The target was a ferredoxin-like protein from Cyanobacteriota.

Target sequence: MSNITQPSNFPIIDQPSSSRCVRVCQNRTCKKQGAAKVFAAFTALPIPDVTVTASSCLGQCGNGPMVLVLPDMVWYSGVKPHEVSLLIENHLLGGQRVKQMLYYRFHPQK

Starting minibinder sequence: SFNPRAYSIEEQIALAEVLAQNMDELEAIAKKGGINSEAFRRFVRKVAKKAGVSERKARPFVKKFFRNAFGDQ

The two are predicted to dock like this:
Amino acid sequence: MSNITQPSNFPIIDQPSSSRCVRVCQNRTCKKQGAAKVFAAFTALPIPDVTVTASSCLGQCGNGPMVLVLPDMVWYSGVKPHEVSLLIENHLLGGQRVKQMLYYRFHPQK
Amino acid sequence: SFNPRAYSIEEQIALAEVLAQNMDELEAIAKKGGINSEAFRRFVRKVAKKAGVSERKARPFVKKFFRNAFGDQ
């Protein structure tokens, strides 16, 4: 009789179940541009169905802080900490991209 | 059409970030032959290999990224 269920029986409540992800670049160049504060602002309150994670260098860090929203495949550049609430409210909660913050290289506008 | 349910979050991260790291090559493809070119097919194979995802699975993702970045080509 083997009863080793105590640690392995507990569900891992922290497992990602979110359908969306926000990637915030934390490369050295992006950090010099404020990316640590941007990450902190995204993680200050939980966002429904969204997991916020740090990314490594995306090859675009001269235009940082870089933020990627998946599965939408939407890229924001030059994100300042005070602008994070606009991204959360309009894009993540409201479903509307913040056009003035879009990274033009990946989202050219006409 | 693109179906995000076909991809785990880990696959989406890997694919999107490899694409961003190789954007210069994808821009060159957009300026010449676009999605229907041999250069695009080779690029999809490169992305798939780097992301650890099959070419069949990578191709719709890369097409979605291409259309978001460059429009219809």

All effects on binding were estimated from modeled structures, and neither the structures nor the effects were tested experimentally.

After p.Ala16Val and p.Glu17Asp, both in helix 1, the first candidate was predicted to lose affinity relative to the starting design. Val16 pressed against target Leu68, Leu70 and Trp75, which alanine had only grazed. The shorter Asp17 kept the salt bridge to target Arg23 but no longer lay against target Leu58. Binder Gln21 also lost its packing with Leu58, and binder Ala20 its backbone hydrogen bond to target Gln60. These losses may have outweighed the added packing, and the starting sequence remained the working design.

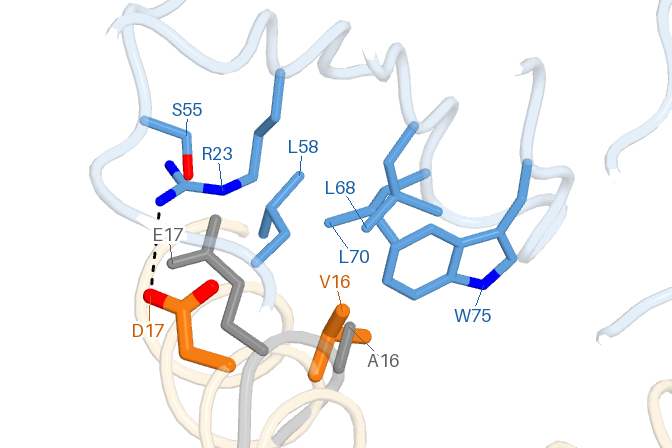
The swaps p.Glu17Asp and p.Ala16Val near target Arg23, Leu58, Leu68, Leu70 and Trp75, with old side chains gray, new ones orange and target residues blue. Each close-up shows one of several predicted models, with close polar atoms joined by dashes; only those that persist from model to model count as bonds in the text.

The pair p.Phe2His and p.Glu27Asp was judged likely to be detrimental to binding. In the binder's opening loop, the more polar histidine gave up the contact between Phe2 and target Met73, and nearby Pro4 came away from target Pro71. In helix 1, Asp27 lost the salt bridge to target Arg105. Either swap could have been responsible, and neither was kept.

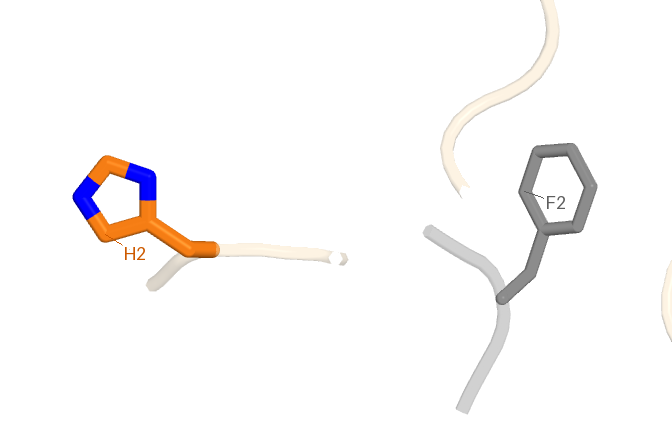
The swap p.Phe2His, with the old binder laid onto the new pose and no target residue close enough to draw.

A candidate combining p.Phe2Met, p.Ala20Leu, p.Phe61Leu and p.Asn68Arg was predicted to underperform the working design by a wide margin. It could not be placed reliably on the target, so its contacts were unknown. Binder Ala20 had nestled against target Trp75 and Phe106, where leucine may have been too bulky, but the simultaneous swaps left the cause open.

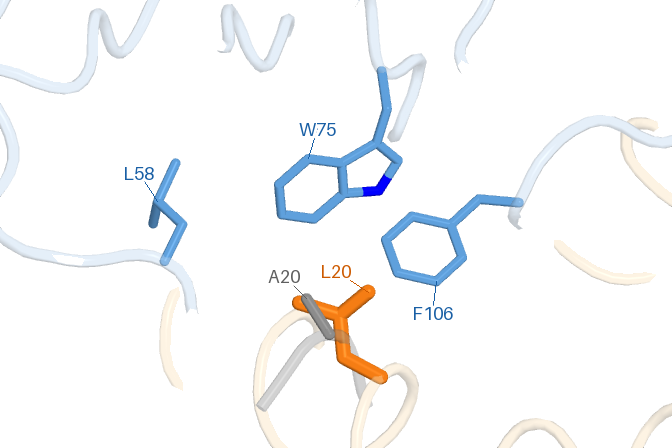
The swap p.Ala20Leu beside target Leu58, Trp75 and Phe106.

For p.Glu17Trp alone, the call was weaker predicted binding. Glutamate had paired with target Arg23 and rested against Leu58, whereas tryptophan only skimmed target Ser55 through Leu58. As in the first candidate, binder Ala20 lost its hydrogen bond and Gln21 its packing. Both the charge and the reach of glutamate seemed to suit this site.

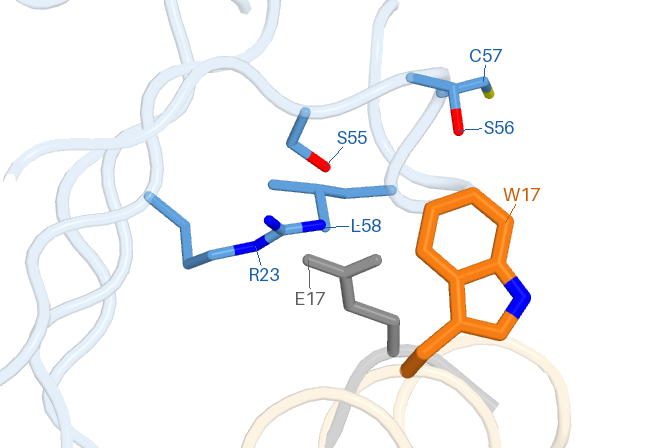
The swap p.Glu17Trp with target Arg23 and Ser55 through Leu58.

After p.Phe65Tyr in helix 3, the binder was expected to show a loss in affinity. Phenylalanine had sat against target Met73, Trp75 and Phe106, and tyrosine made only glancing contact with them. The added hydroxyl was probably hard to accommodate in this nonpolar patch.

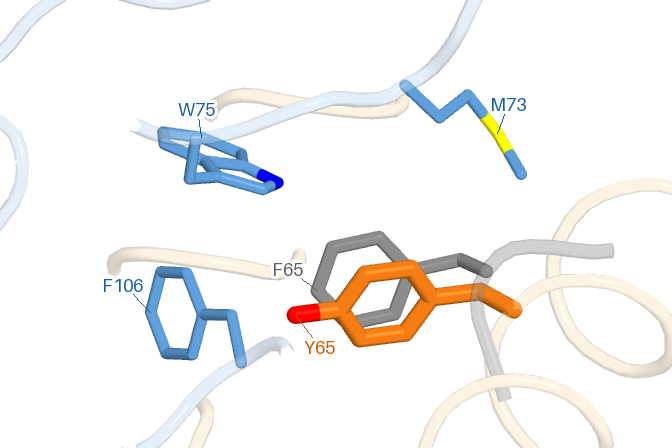
The swap p.Phe65Tyr among target Met73, Trp75 and Phe106.

Together, p.Ile13Met and p.Ala69Gly were predicted to harm binding. In helix 1, Met13 leaned on target Arg23 as isoleucine had. In helix 3, Gly69 lacked the methyl group that had met target Phe106, although binder Phe70 picked up a contact with target Pro108. Glycine also tends to destabilize helices, but this candidate could not separate the two swaps.

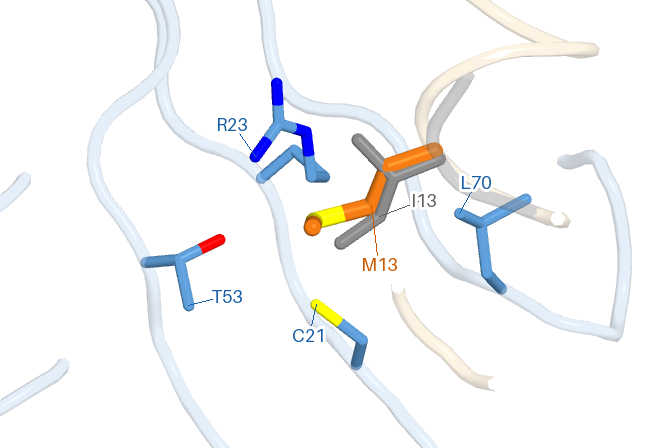
The swap p.Ile13Met near target Cys21, Arg23, Thr53 and Leu70.

With p.Phe61Gln, the modeled binder fell far short of the working design. The helix 3 phenylalanine had covered target Met73, which the polar glutamine hardly reached. The whole binder shifted: its Leu19 met Met73, while its Pro4 and Met23 lost their packing with target Pro71 and Arg105, respectively. A hydrophobic residue at position 61 apparently helped seat the binder.

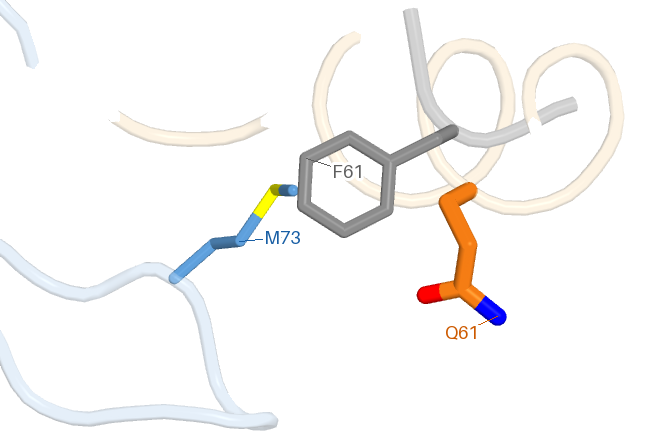
The swap p.Phe61Gln next to target Met73.

For p.Ile9Met, the call was stronger predicted binding. Early in helix 1, isoleucine had merely brushed target Ser18, Ser19 and Cys21. The longer, unbranched methionine settled against target Arg20, Cys21 and Leu70, and binder Ala16 gained packing with target Trp75. The extra reach seemed to outweigh the contacts lost between binder Pro4 and target Pro71 and between binder Phe65 and target Met73. This candidate became the working design.

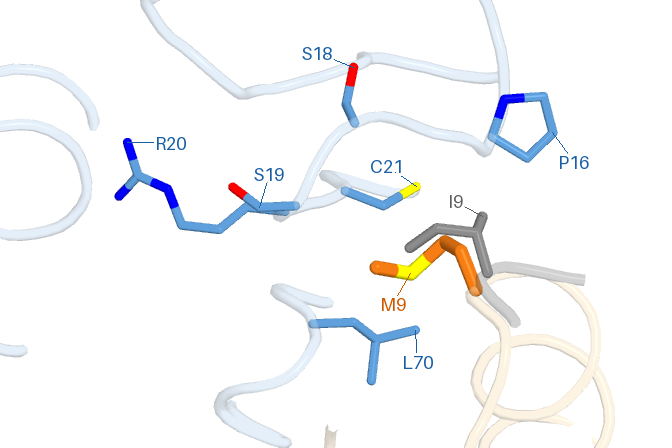
The swap p.Ile9Met with target Ser18 through Cys21 and Leu70.

After p.Glu10Ile, p.Gln12Lys, p.Glu17Leu and p.Ala20Val, all in helix 1, the computed affinity dropped sharply relative to the new working design. No dependable bound arrangement emerged. Leucine could not have preserved the salt bridge to target Arg23, and valine may have crowded the close approach to target Gln60 and Phe106, though no single swap could be blamed.

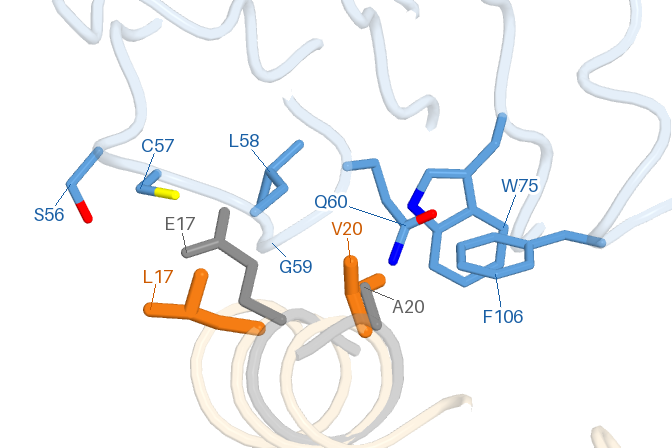
The swaps p.Ala20Val and p.Glu17Leu, laid onto the earlier design's pose, near target Leu58, Gln60, Trp75 and Phe106.

The set p.Gln12Leu, p.Met23Phe, p.Lys64Tyr and p.Phe65Met was predicted to benefit binding. In helix 1, Leu12 kept the contact with target Pro71 and added Leu70, while Phe23 took over methionine's place against target Arg105 and Phe106. In helix 3, Tyr64 stayed on target Met73, and Met65 touched target Met73 and Phe106 instead of Trp75 and Phe106. Binder Asn68 also gained a hydrogen bond to the backbone of Phe106. A better nonpolar fit was a plausible explanation for the group's effect, and all four swaps were carried forward.

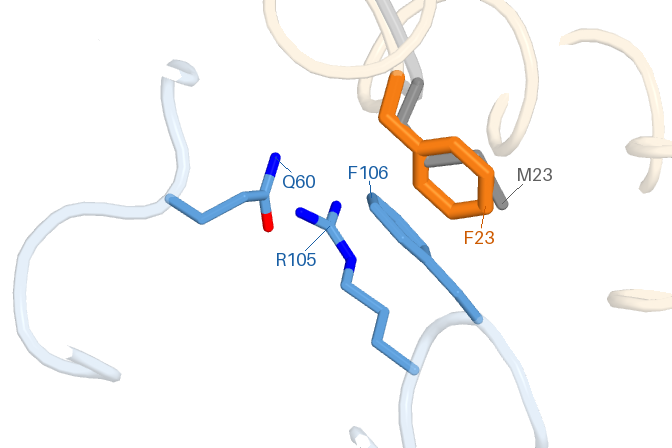
The swap p.Met23Phe beside target Gln60, Arg105 and Phe106.

With p.Glu27Ala, the binder was predicted to perform like the working design, and the swap was not adopted. Alanine removed the salt bridge to target Arg105 and made no stable contact of its own. The bridge appeared dispensable, perhaps because binder Asp24 paired with the same arginine. This suggested, without proving it, that the second candidate had suffered from something other than losing this bridge.

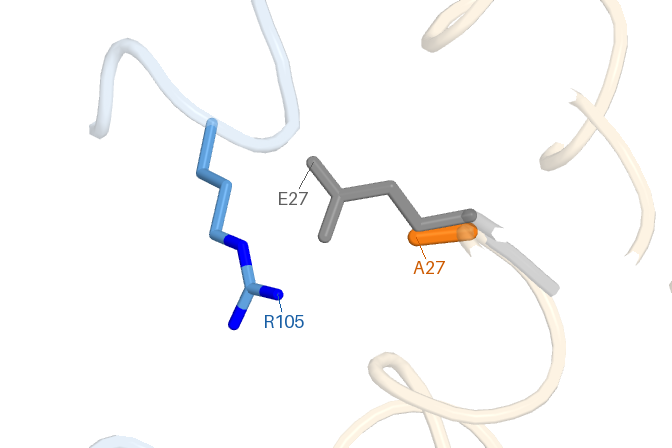
The swap p.Glu27Ala with target Arg105.

For p.Ile13Met on its own, the predicted verdict was worse. Both side chains lay against target Arg23 and Leu70. Binder Glu17 gained a hydrogen bond to target Ser56, while binder Met65 lost its packing with target Met73. These contacts did not clearly explain the result, though the stiffer, branched isoleucine may have fitted better.

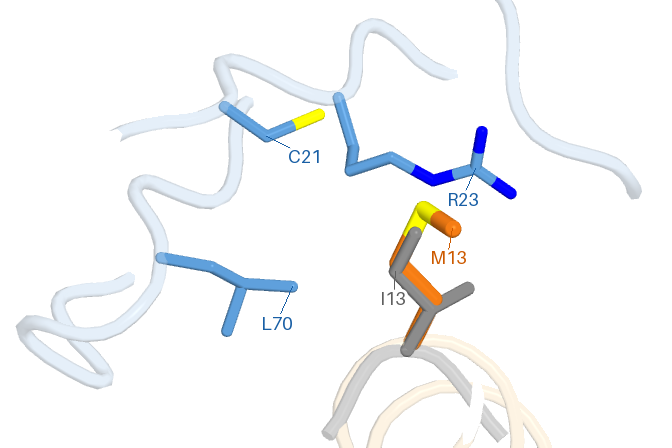
The swap p.Ile13Met beside target Cys21, Arg23 and Leu70.

After p.Phe61Met and p.Asn68Gln in helix 3, the binder showed a predicted gain in affinity. Met61 preserved the hydrophobic contact with target Met73, as glutamine at that position had not. Gln68, one methylene longer than asparagine, kept the hydrogen bond to the backbone of target Phe106 and also reached target His107. That contact may have helped, but neither swap was tried alone. Both entered the working design.

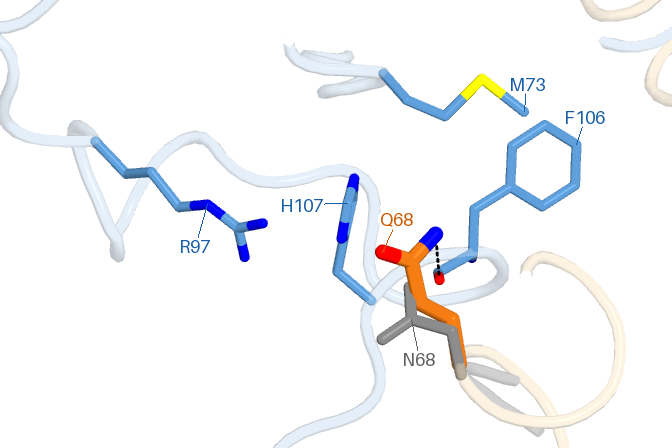
The swap p.Asn68Gln with target Met73, Arg97, Phe106 and His107.

The combination of p.Met9Trp, p.Leu12Ile, p.Ala20Ile and p.Ala69Tyr was expected to be highly detrimental to binding. Its placement was too uncertain to read contacts from. Three swaps added considerable bulk, two of them where the binder already fitted closely: Met9 against target Arg20, Cys21 and Leu70, and Ala20 against target Trp75 and Phe106. Crowding was therefore a reasonable guess.

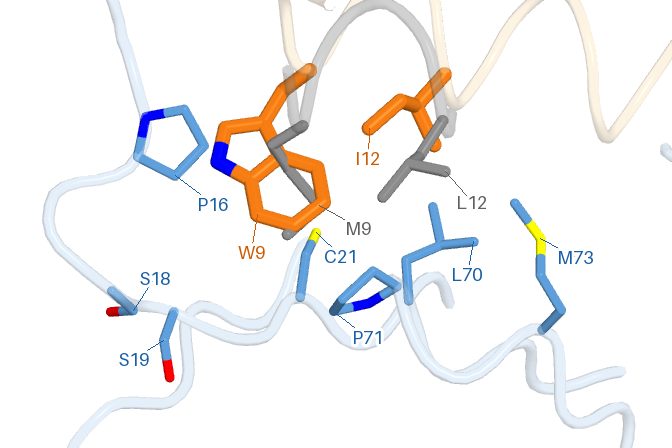
The swaps p.Met9Trp and p.Leu12Ile near target Cys21, Leu70, Pro71 and Met73.

Carrying p.Leu12Pro and p.Ile13Tyr, the next candidate greatly underperformed the working design in the predictions. Pro12 retained only a faint touch on target Leu70, where leucine had engaged both Leu70 and Pro71. Tyr13 added target Ser55 to its contacts, and binder Met65 reached target Trp75, but binder Glu17 traded its salt bridge with target Arg23 for a hydrogen bond to Ser56. Proline may have distorted helix 1, or tyrosine may have disturbed the charge pair.

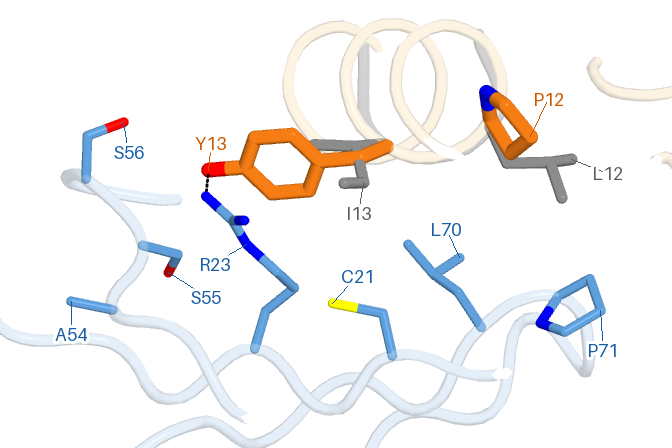
The swaps p.Ile13Tyr and p.Leu12Pro with target Arg23, Ser55, Ser56, Leu70 and Pro71.

For p.Glu10Asn, p.Asp24Asn, p.Lys49Arg and p.Lys63Glu, the call was no real difference in predicted binding. Binder positions 10, 49 and 63, one in each helix, had no lasting target contact before or after. Asn24 replaced the salt bridge to target Arg105 with a hydrogen bond, which may have sufficed with binder Glu27 still present. The working design stayed unchanged.

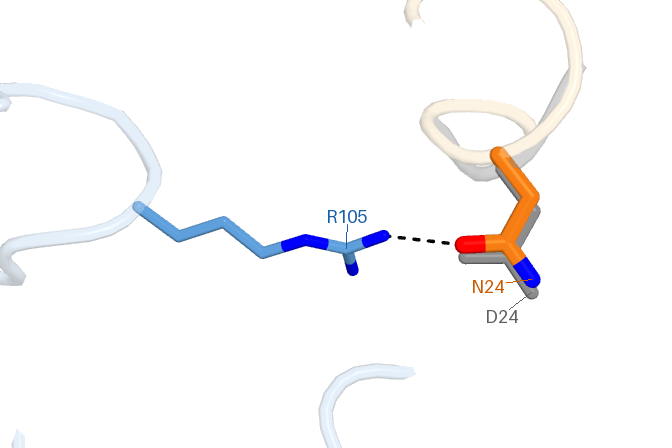
The swap p.Asp24Asn next to target Arg105.

The best design overall carried p.Ile9Met, p.Gln12Leu, p.Met23Phe, p.Phe61Met, p.Lys64Tyr, p.Phe65Met and p.Asn68Gln. It was predicted to bind far better than the start, and its interface was modeled with confidence.

Final sequence: SFNPRAYSMEELIALAEVLAQNFDELEAIAKKGGINSEAFRRFVRKVAKKAGVSERKARPMVKYMFRQAFGDQ

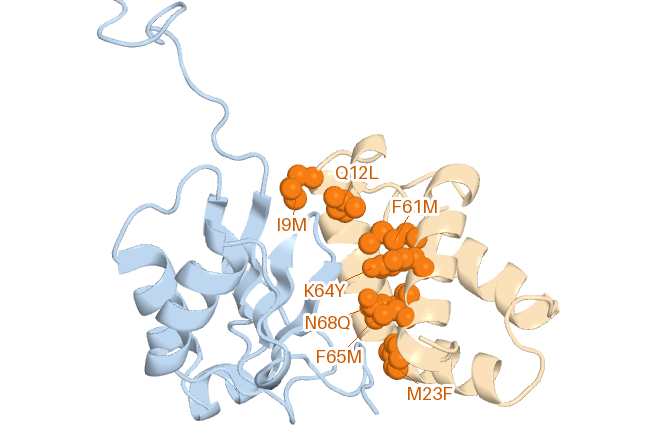
The whole final complex, with the target pale blue, the binder pale orange and the side chains that differ from the start as orange spheres.

Against this target, the predictions favored a largely hydrophobic face built from helices 1 and 3. In helix 1, that meant a long, flexible Met9 reaching target Arg20, Cys21 and Leu70, with aliphatic Leu12 and Ile13 also around Leu70. Small alanines at 16 and 20 lay against target Trp75, while Glu17 paired with target Arg23 and Gln21 hydrogen-bonded to the backbone of target Cys57 and Leu58. Phe23 covered target Arg105 and Phe106, and either Asp24 or Glu27 appeared able to lose its charge while the other remained. In helix 3, the favored design placed Met61 and Tyr64 on target Met73, nonpolar Met65 on target Phe106, and Gln68 within hydrogen-bonding reach of the Phe106 backbone.

The predictions disfavored glutamine at binder position 61, tyrosine at 65, methionine at 13 and every candidate that replaced Glu17. They were also strongly against candidates that enlarged Ala20 or put proline into helix 1, although those swaps were only ever seen alongside others.